# Sixteen single swaps on a nanobody against a bacterial four-helix bundle: a residue-by-residue walkthrough

The target is a four-helix bundle protein from bacteria.

Target sequence: MSNDQWSAEQNVILAKSYAFAVRMLKLHKHLRMAQQEHIVSKQVVRSGTSFGANVEEAIGAISKADFSAKMSIAYKEARETSYWLRLLHDAEYLEARMFESLHNDCQELCRILFAILRGNGRA

Starting nanobody sequence: QVQLVESGGALVQPGGSLRLSCAASGFAFSTVVTRWYRQAPGKEREWVAGMNRDGRRTSYEDSVKGRFTISRDDARNTVYLQMNSLKPEDTAVYYCNVVPGLVYWGQGTQVTVSS

Structure prediction before any mutation:
Amino acid sequence: MSNDQWSAEQNVILAKSYAFAVRMLKLHKHLRMAQQEHIVSKQVVRSGTSFGANVEEAIGAISKADFSAKMSIAYKEARETSYWLRLLHDAEYLEARMFESLHNDCQELCRILFAILRGNGRA
Amino acid sequence: QVQLVESGGALVQPGGSLRLSCAASGFAFSTVVTRWYRQAPGKEREWVAGMNRDGRRTSYEDSVKGRFTISRDDARNTVYLQMNSLKPEDTAVYYCNVVPGLVYWGQGTQVTVSS
Repeated sequence: MSNDQWSAEQNVILAKSYAFAVRMLKLHKHLRMAQQEHIVSKQVVRSGTSFGANVEEAIGAISKADFSAKMSIAYKEARETSYWLRLLHDAEYLEARMFESLHNDCQELCRILFAILRGNGRA
Repeated sequence: QVQLVESGGALVQPGGSLRLSCAASGFAFSTVVTRWYRQAPGKEREWVAGMNRDGRRTSYEDSVKGRFTISRDDARNTVYLQMNSLKPEDTAVYYCNVVPGLVYWGQGTQVTVSS
């Protein structure tokens, strides 16, 4: 296993979680302004941006225990975001094309985070 | 451009000591968290030691506590790993690692502890 492969794995989750956080800010604006949804929109943006922040803290941890704790929080937040996206879609606040795009990104991130946690924070 | 170069790896006898160095360009160690990792043949890369941005907090894997010390010289922009009371199970390639935004790894330095 090369250092480039290890760097790529960590840099992929950093980049993807940040890009997803940007999409969550745009979704929040859409829900507020176009759909007049002001309750779940706050929840989805909180969880959808918070897991990327926890990924950044985990990647910067100085101990294995702190890395694992922060990654676990990030995973929980990503799963919560998946729940809010499904709820918004099933309640007809989020149309099918937008939902599929956002949810596929969220699910990919959940899978990456789960794999990292199973590997005990392998870098 | 970010670069990390490890050096100081050598063949030593059990009970011996080594000091590894990690020299950086493209950033200052005082702005990042720094970590040492190692990888033995046929094994997964494992965390060894870490130091926070201001150098006041350090942490160590249990198997190296009391034997290894991470330190930093900001004037030389270099992080060190002092390894004392070396054991055959410490044989590995040692890597330094930083996250100034993106994750960067050095190329590694070989430490061999053999009687």

Everything here about structure or binding comes from computed predictions, and none of it has been measured at the bench.

## Trial 1: L102F

Binder residues are numbered straight along the chain, not by an antibody scheme. L102 sits in CDR3, the third binding loop, and in the starting design its side chain rests against the target's N11. The swap trades a branched aliphatic side chain for a flat aromatic ring.

Predicted binding affinity following L102F turns out essentially unchanged, so the starting design stays the best design so far. F102 rests against N11 just as L102 did. Both side chains are hydrophobic and of broadly similar size, which probably explains why the exchange makes so little difference.

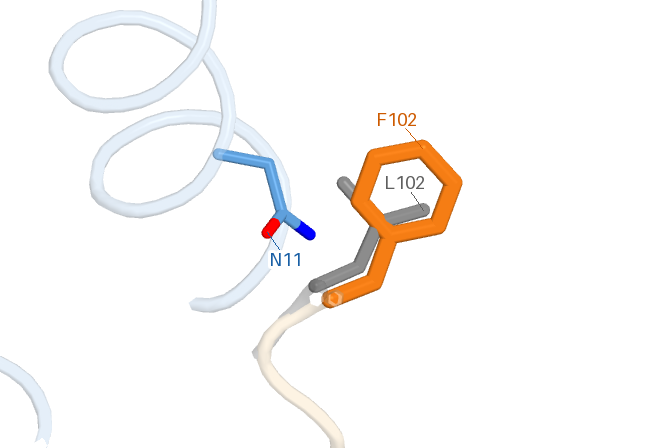
Close-up of L102F with the target's N11: the old side chain is gray, the new one orange and the target residue blue. The close-ups each come from a single predicted structure, whose polar contacts are dashed; the text counts only contacts that most of the models share.

## Trial 2: P100L

P100 is also in CDR3, two positions before L102. In the best design so far it makes no steady contact with the target. The swap removes a rigid ring that restricts the backbone and puts a flexible hydrophobic chain in its place.

P100L is likely, relative to the best design so far, beneficial for binding the target; the predicted gain is a plain one, and the swap is carried forward. L100 itself only grazes the target's E56, but the whole pose shifts. Binder R35 now packs against G60, R53 forms a salt bridge with E57, and V99 reaches L14. In exchange, R45 loses its hydrogen bond to N3, and W47 loses both its hydrogen bond to the I62 backbone and its packing on I62. One plausible reading is that losing proline's rigidity lets the loop settle differently, so the benefit comes mostly through its neighbors.

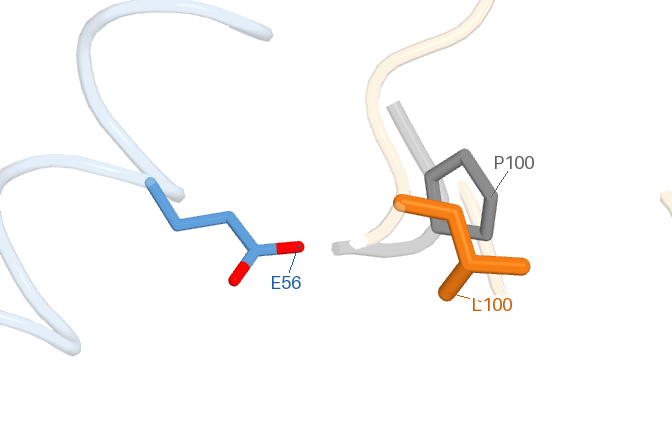
Close-up of P100L with the target's E56, the old binder laid onto the new pose.

## Trial 3: V103L

V103 lies near the end of CDR3. In the best design so far its backbone hydrogen-bonds to the target's N11, and its side chain packs against the same residue. The swap keeps the position hydrophobic and makes the side chain slightly larger.

Flag on V103L: possible affinity loss, and a large one by prediction. The best design so far stays as it was. The modelled complex no longer settles into a placement that can be trusted, so there are no new contacts to interpret. Since the hydrophobic character is kept, the added size is the likelier problem.

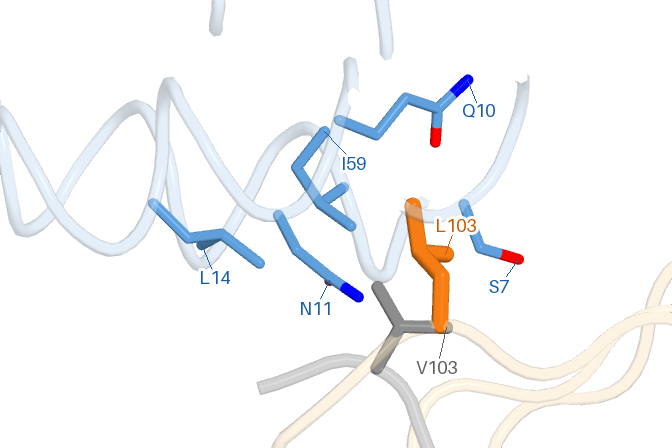
Close-up of V103L with the target's S7, Q10, N11, L14 and I59.

## Trial 4: V99T

V99 opens this stretch of CDR3. In the best design so far it packs against the target's L14, I59 and G60, a mostly hydrophobic patch. T is almost the same size and shape as V, but it carries a hydroxyl group where V has a methyl.

Predicted binding affinity following V99T turns out much lower, and the swap is dropped. No reliable arrangement of the two proteins comes out of the prediction, so the fate of those three contacts can't be read. With size nearly constant, the likely culprit is polarity: a hydroxyl is a poor match for neighbors such as L14 and I59.

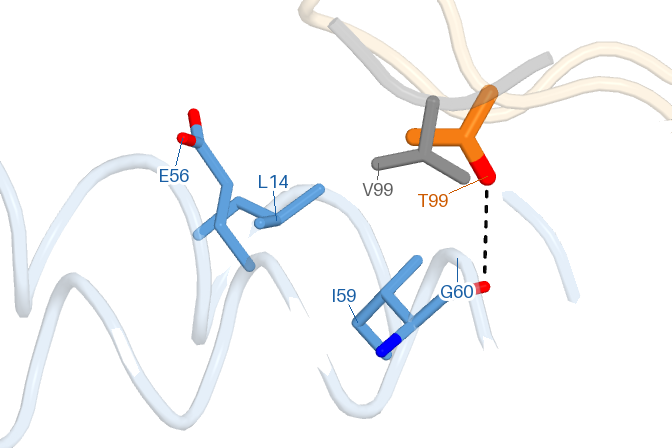
Close-up of V99T with the target's L14, E56, I59 and G60.

## Trial 5: L102W

This returns to L102 in CDR3, which still packs against the target's N11 in the best design so far. The swap installs W, the bulkiest of the standard side chains.

L102W is likely, relative to the best design so far, detrimental to binding the target, by a plain margin. It isn't kept. The prediction gives no dependable pose, so no contact can be assigned to W102. F was tolerated here in the earlier background, so aromaticity alone is unlikely to be the trouble; the extra bulk of W is a better guess.

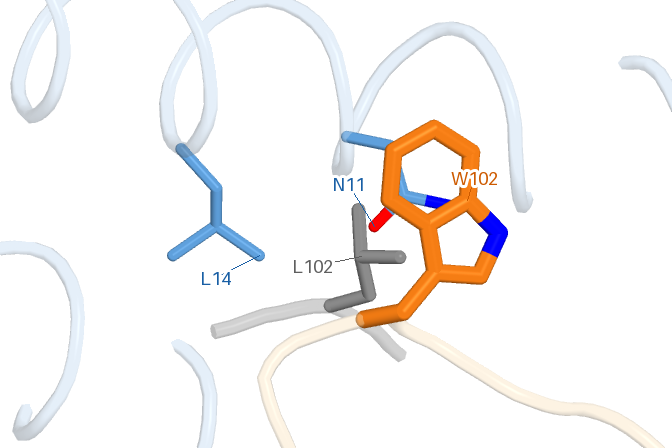
Close-up of L102W with the target's N11 and L14.

## Trial 6: N52A

N52 is in CDR2, the second binding loop, and makes only marginal contact with the target's I62. The swap cuts the side chain back from a polar amide to a single methyl group.

Flag on N52A: possible affinity gain, of plain size in the prediction. A52 is carried forward. Its contact with I62 is as slight as before, so the listed contacts don't explain the improvement. A smaller side chain may simply suit this spot better, but that is a tentative inference.

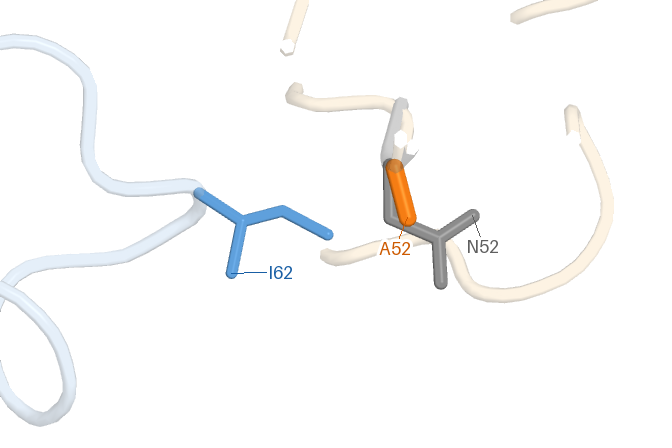
Close-up of N52A with the target's I62.

## Trial 7: G50R

G50 sits two positions before A52, also in CDR2, and it too has only a slight contact with the target's I62. The swap goes from no side chain at all to a long, positively charged one.

Predicted binding affinity following G50R turns out far lower, and G50 is retained. The modelled complex loses any confident arrangement, leaving no new contacts to describe. The likely reason is bulk: a position occupied by G next to the target may have little room for a chain as long as R.

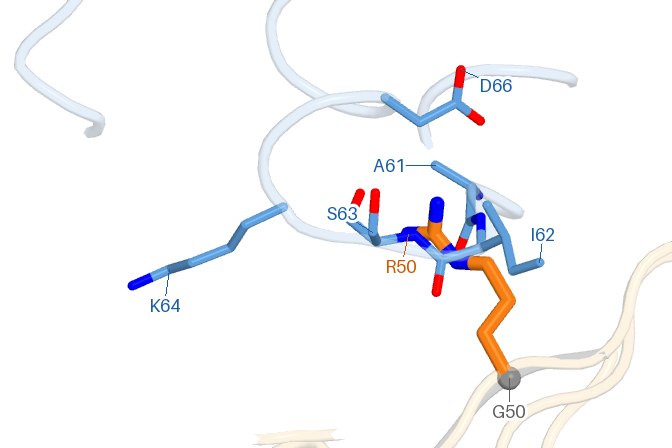
Close-up of G50R with the target's A61, I62, S63, K64 and D66, the variant laid onto the earlier design's pose.

## Trial 8: V33Q

V33 is in CDR1, the first binding loop. In the best design so far it packs against the target's G60 and I62. The swap replaces a compact hydrophobic side chain with a longer polar one that can form hydrogen bonds.

V33Q is likely, relative to the best design so far, beneficial for binding the target, and the predicted gain is large. Q33 is carried forward. Its side chain hydrogen-bonds to the backbone of E57 and G60 while still packing on G60. The contact with I62 goes, and so does V103's packing on N11. The new hydrogen bonds probably outweigh those losses, since an amide can satisfy polar backbone groups that V cannot.

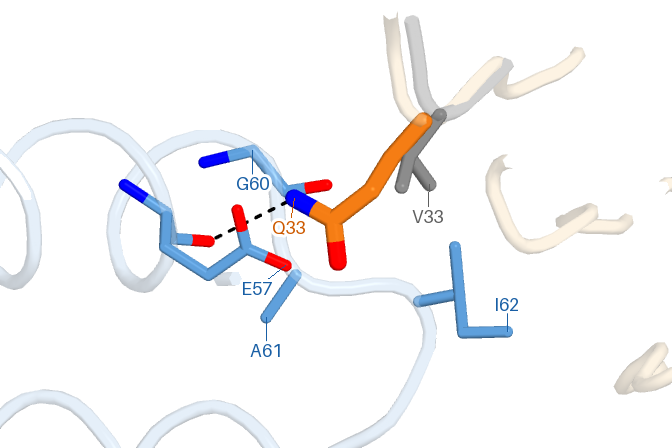
Close-up of V33Q with the target's E57, G60, A61 and I62.

## Trial 9: G101L

G101 is in the middle of CDR3, where its backbone hydrogen-bonds to the target's E56. The swap adds a sizeable hydrophobic side chain to a residue that had none.

Flag on G101L: possible affinity loss, again a large one in the prediction. G101 stays. The model finds no convincing pose, so whether the E56 hydrogen bond would survive is unknown. A likely reason is that the loop has no space for a side chain here, or needs the backbone freedom that G provides.

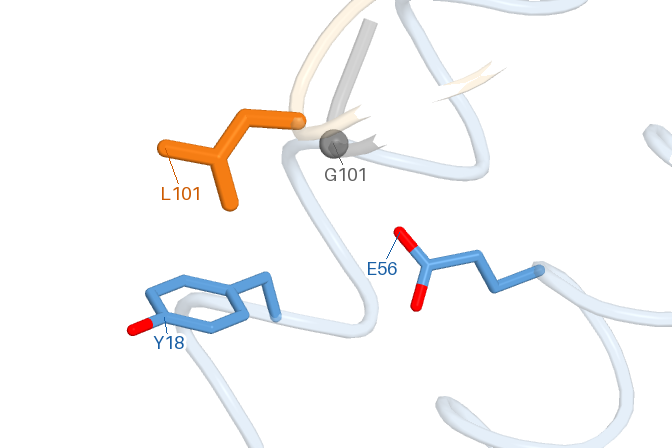
Close-up of G101L with the target's Y18 and E56.

## Trial 10: A52S

Back in CDR2, A52 still only brushes the target's I62. The swap adds one hydroxyl group and very little size.

Predicted binding affinity following A52S turns out about the same, so A52 remains in the best design so far. S52 makes the same slight contact with I62. S is nearly as small as A, which fits the idea that position 52 tolerates small residues whether or not they are polar.

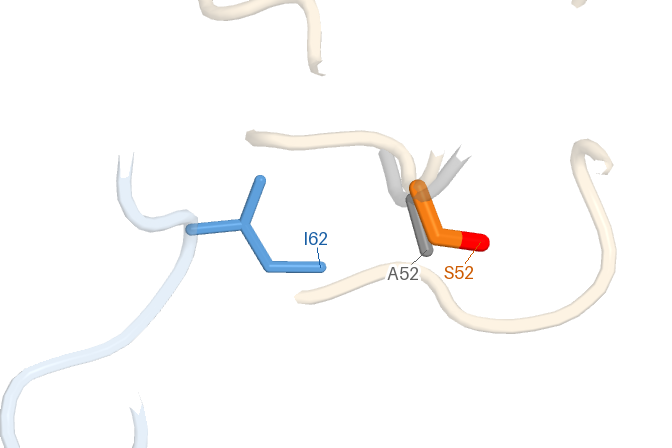
Close-up of A52S with the target's I62.

## Trial 11: R35I

R35 is in CDR1. Its side chain hydrogen-bonds to the backbone of the target's I59 and A61, and it also packs on G60 and I62. The swap gives up the charge and the hydrogen bonding for a shorter, purely hydrophobic chain.

R35I is likely, relative to the best design so far, detrimental to binding the target, and strongly so. R35 is kept. I35 still packs on I62, but both hydrogen bonds and the contact with G60 are gone. V99 gains packing on E56 and V103 on N11, which evidently isn't enough to compensate in the prediction. The probable cause is the lost hydrogen bonding, which I cannot replace.

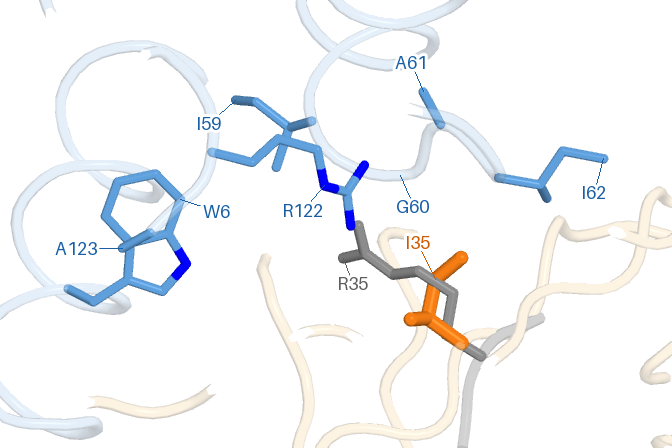
Close-up of R35I with the target's W6, I59, G60, A61, I62, R122 and A123.

## Trial 12: L100T

L100, in CDR3, grazes the target's E56. The swap makes the side chain smaller and more polar.

Flag on L100T: possible affinity loss, of plain size. L100 stays. T100 grazes E56 in just the same way, so the contacts don't account for the drop. L's greater hydrophobic bulk may help the loop hold its shape, though nothing in the contacts confirms it.

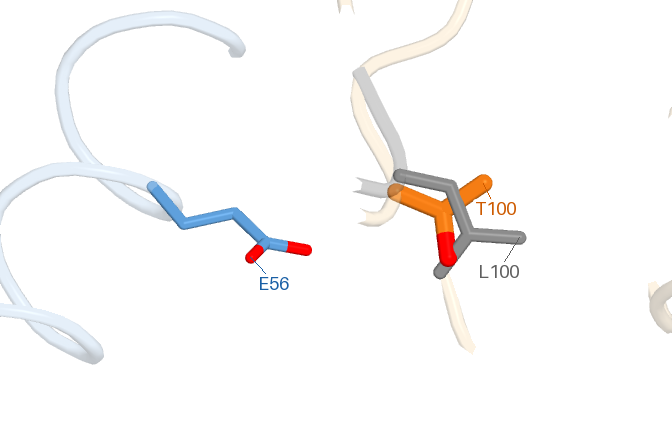
Close-up of L100T with the target's E56.

## Trial 13: R35N

R35 is tested again, with the same hydrogen bonds to the backbone of I59 and A61 and the same packing on G60 and I62. This time the replacement is polar and can still hydrogen-bond, but it is much shorter and uncharged.

Predicted binding affinity following R35N turns out far lower, and R35 is retained. No trustworthy pose emerges. Polarity alone therefore seems insufficient at this position; N is probably too short to do the work of R.

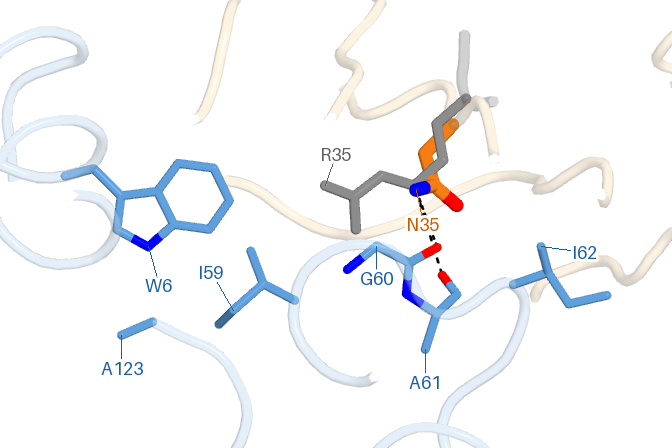
Close-up of R35N with the target's W6, I59, G60, A61, I62 and A123.

## Trial 14: G101R

G101 in CDR3 still offers its backbone hydrogen bond to the target's E56. The swap adds a long, positively charged side chain close to that acidic residue, where charge attraction might seem promising.

G101R is likely, relative to the best design so far, detrimental to binding the target, by a large margin. It is not kept. R101 retains the backbone hydrogen bond to E56 and adds packing on the target's Y18, yet no salt bridge to E56 appears. The contacts alone don't explain the size of the drop; a cost of fitting any side chain into this part of the loop is a reasonable suspicion.

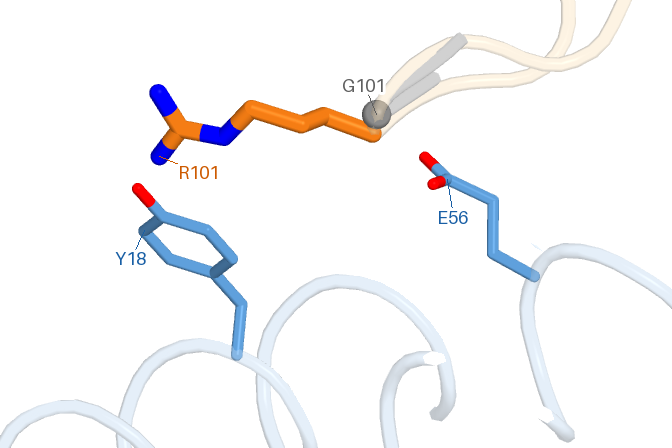
Close-up of G101R with the target's Y18 and E56.

## Trial 15: V99P

V99 packs against the target's L14, I59 and G60. P is also hydrophobic, but its ring locks the backbone and changes the shape of the side chain.

Flag on V99P: possible affinity loss, and a large one. V99 stays in place. The prediction offers no pose worth interpreting. Hydrophobic character alone is apparently not sufficient here, and P's rigidity is the likely obstacle.

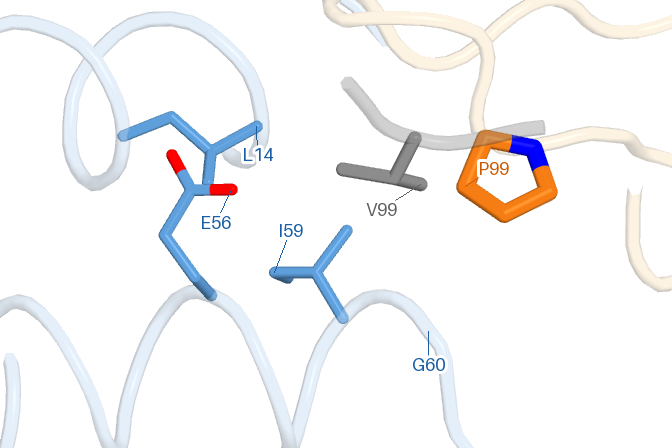
Close-up of V99P with the target's L14, E56, I59 and G60.

## Trial 16: G101S

The last swap puts S, one of the smallest side chains, at G101, whose backbone hydrogen-bonds to the target's E56.

Predicted binding affinity following G101S turns out much lower, so G101 is kept. S101 has only faint contact with L14 and E56, and the backbone hydrogen bond is gone. Even a small side chain probably disturbs the loop at this point.

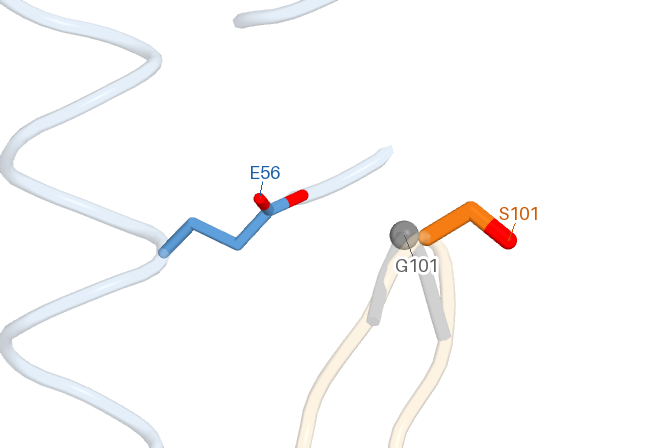
Close-up of G101S with the target's E56.

## The design that comes out on top

The overall best is the design from trial 8, carrying P100L, N52A and V33Q. It is predicted to bind far better than the starting nanobody, with a confidently modelled interface.

Final nanobody sequence: QVQLVESGGALVQPGGSLRLSCAASGFAFSTVQTRWYRQAPGKEREWVAGMARDGRRTSYEDSVKGRFTISRDDARNTVYLQMNSLKPEDTAVYYCNVVLGLVYWGQGTQVTVSS

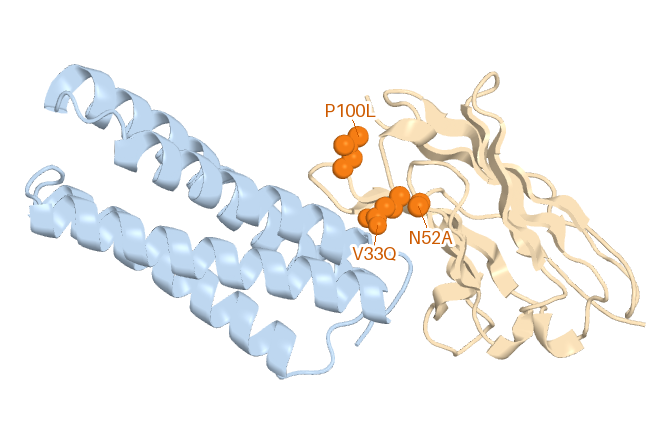
The whole final complex, with the target in pale blue, the binder in pale orange and the side chains that differ from the start as orange spheres.

## What this target wants from a binder

The predictions favor a binder that meets the exposed backbone around I59 to I62 with polar side chains able to hydrogen-bond. Q33 and R35 do this in CDR1. At 35, neither a hydrophobic I nor a short N stands in for R; at 33, Q is favored over V.

CDR3 supplies the hydrophobic side. V99 faces L14, I59 and G60, and the predictions favor keeping it over polar T or rigid P. V103 is best left alone, since even L is disfavored. Position 102 accepts L or F, but not W. At 100, L is favored over P and T, for reasons the contacts leave unclear.

G101 is best left without a side chain: L, R and S all cost a great deal in the predictions. G50 also appears intolerant of bulk, though only R was tried. At 52, small A or S is favored over N.

Finally, the target's acidic residues offer partners for positive charge: in the final model, R53 pairs with E57 and R57 with D66. Neither arginine was varied, so their importance is an expectation, not a tested result. G101R is a reminder that placing a positive charge near an acidic residue does not guarantee a salt bridge.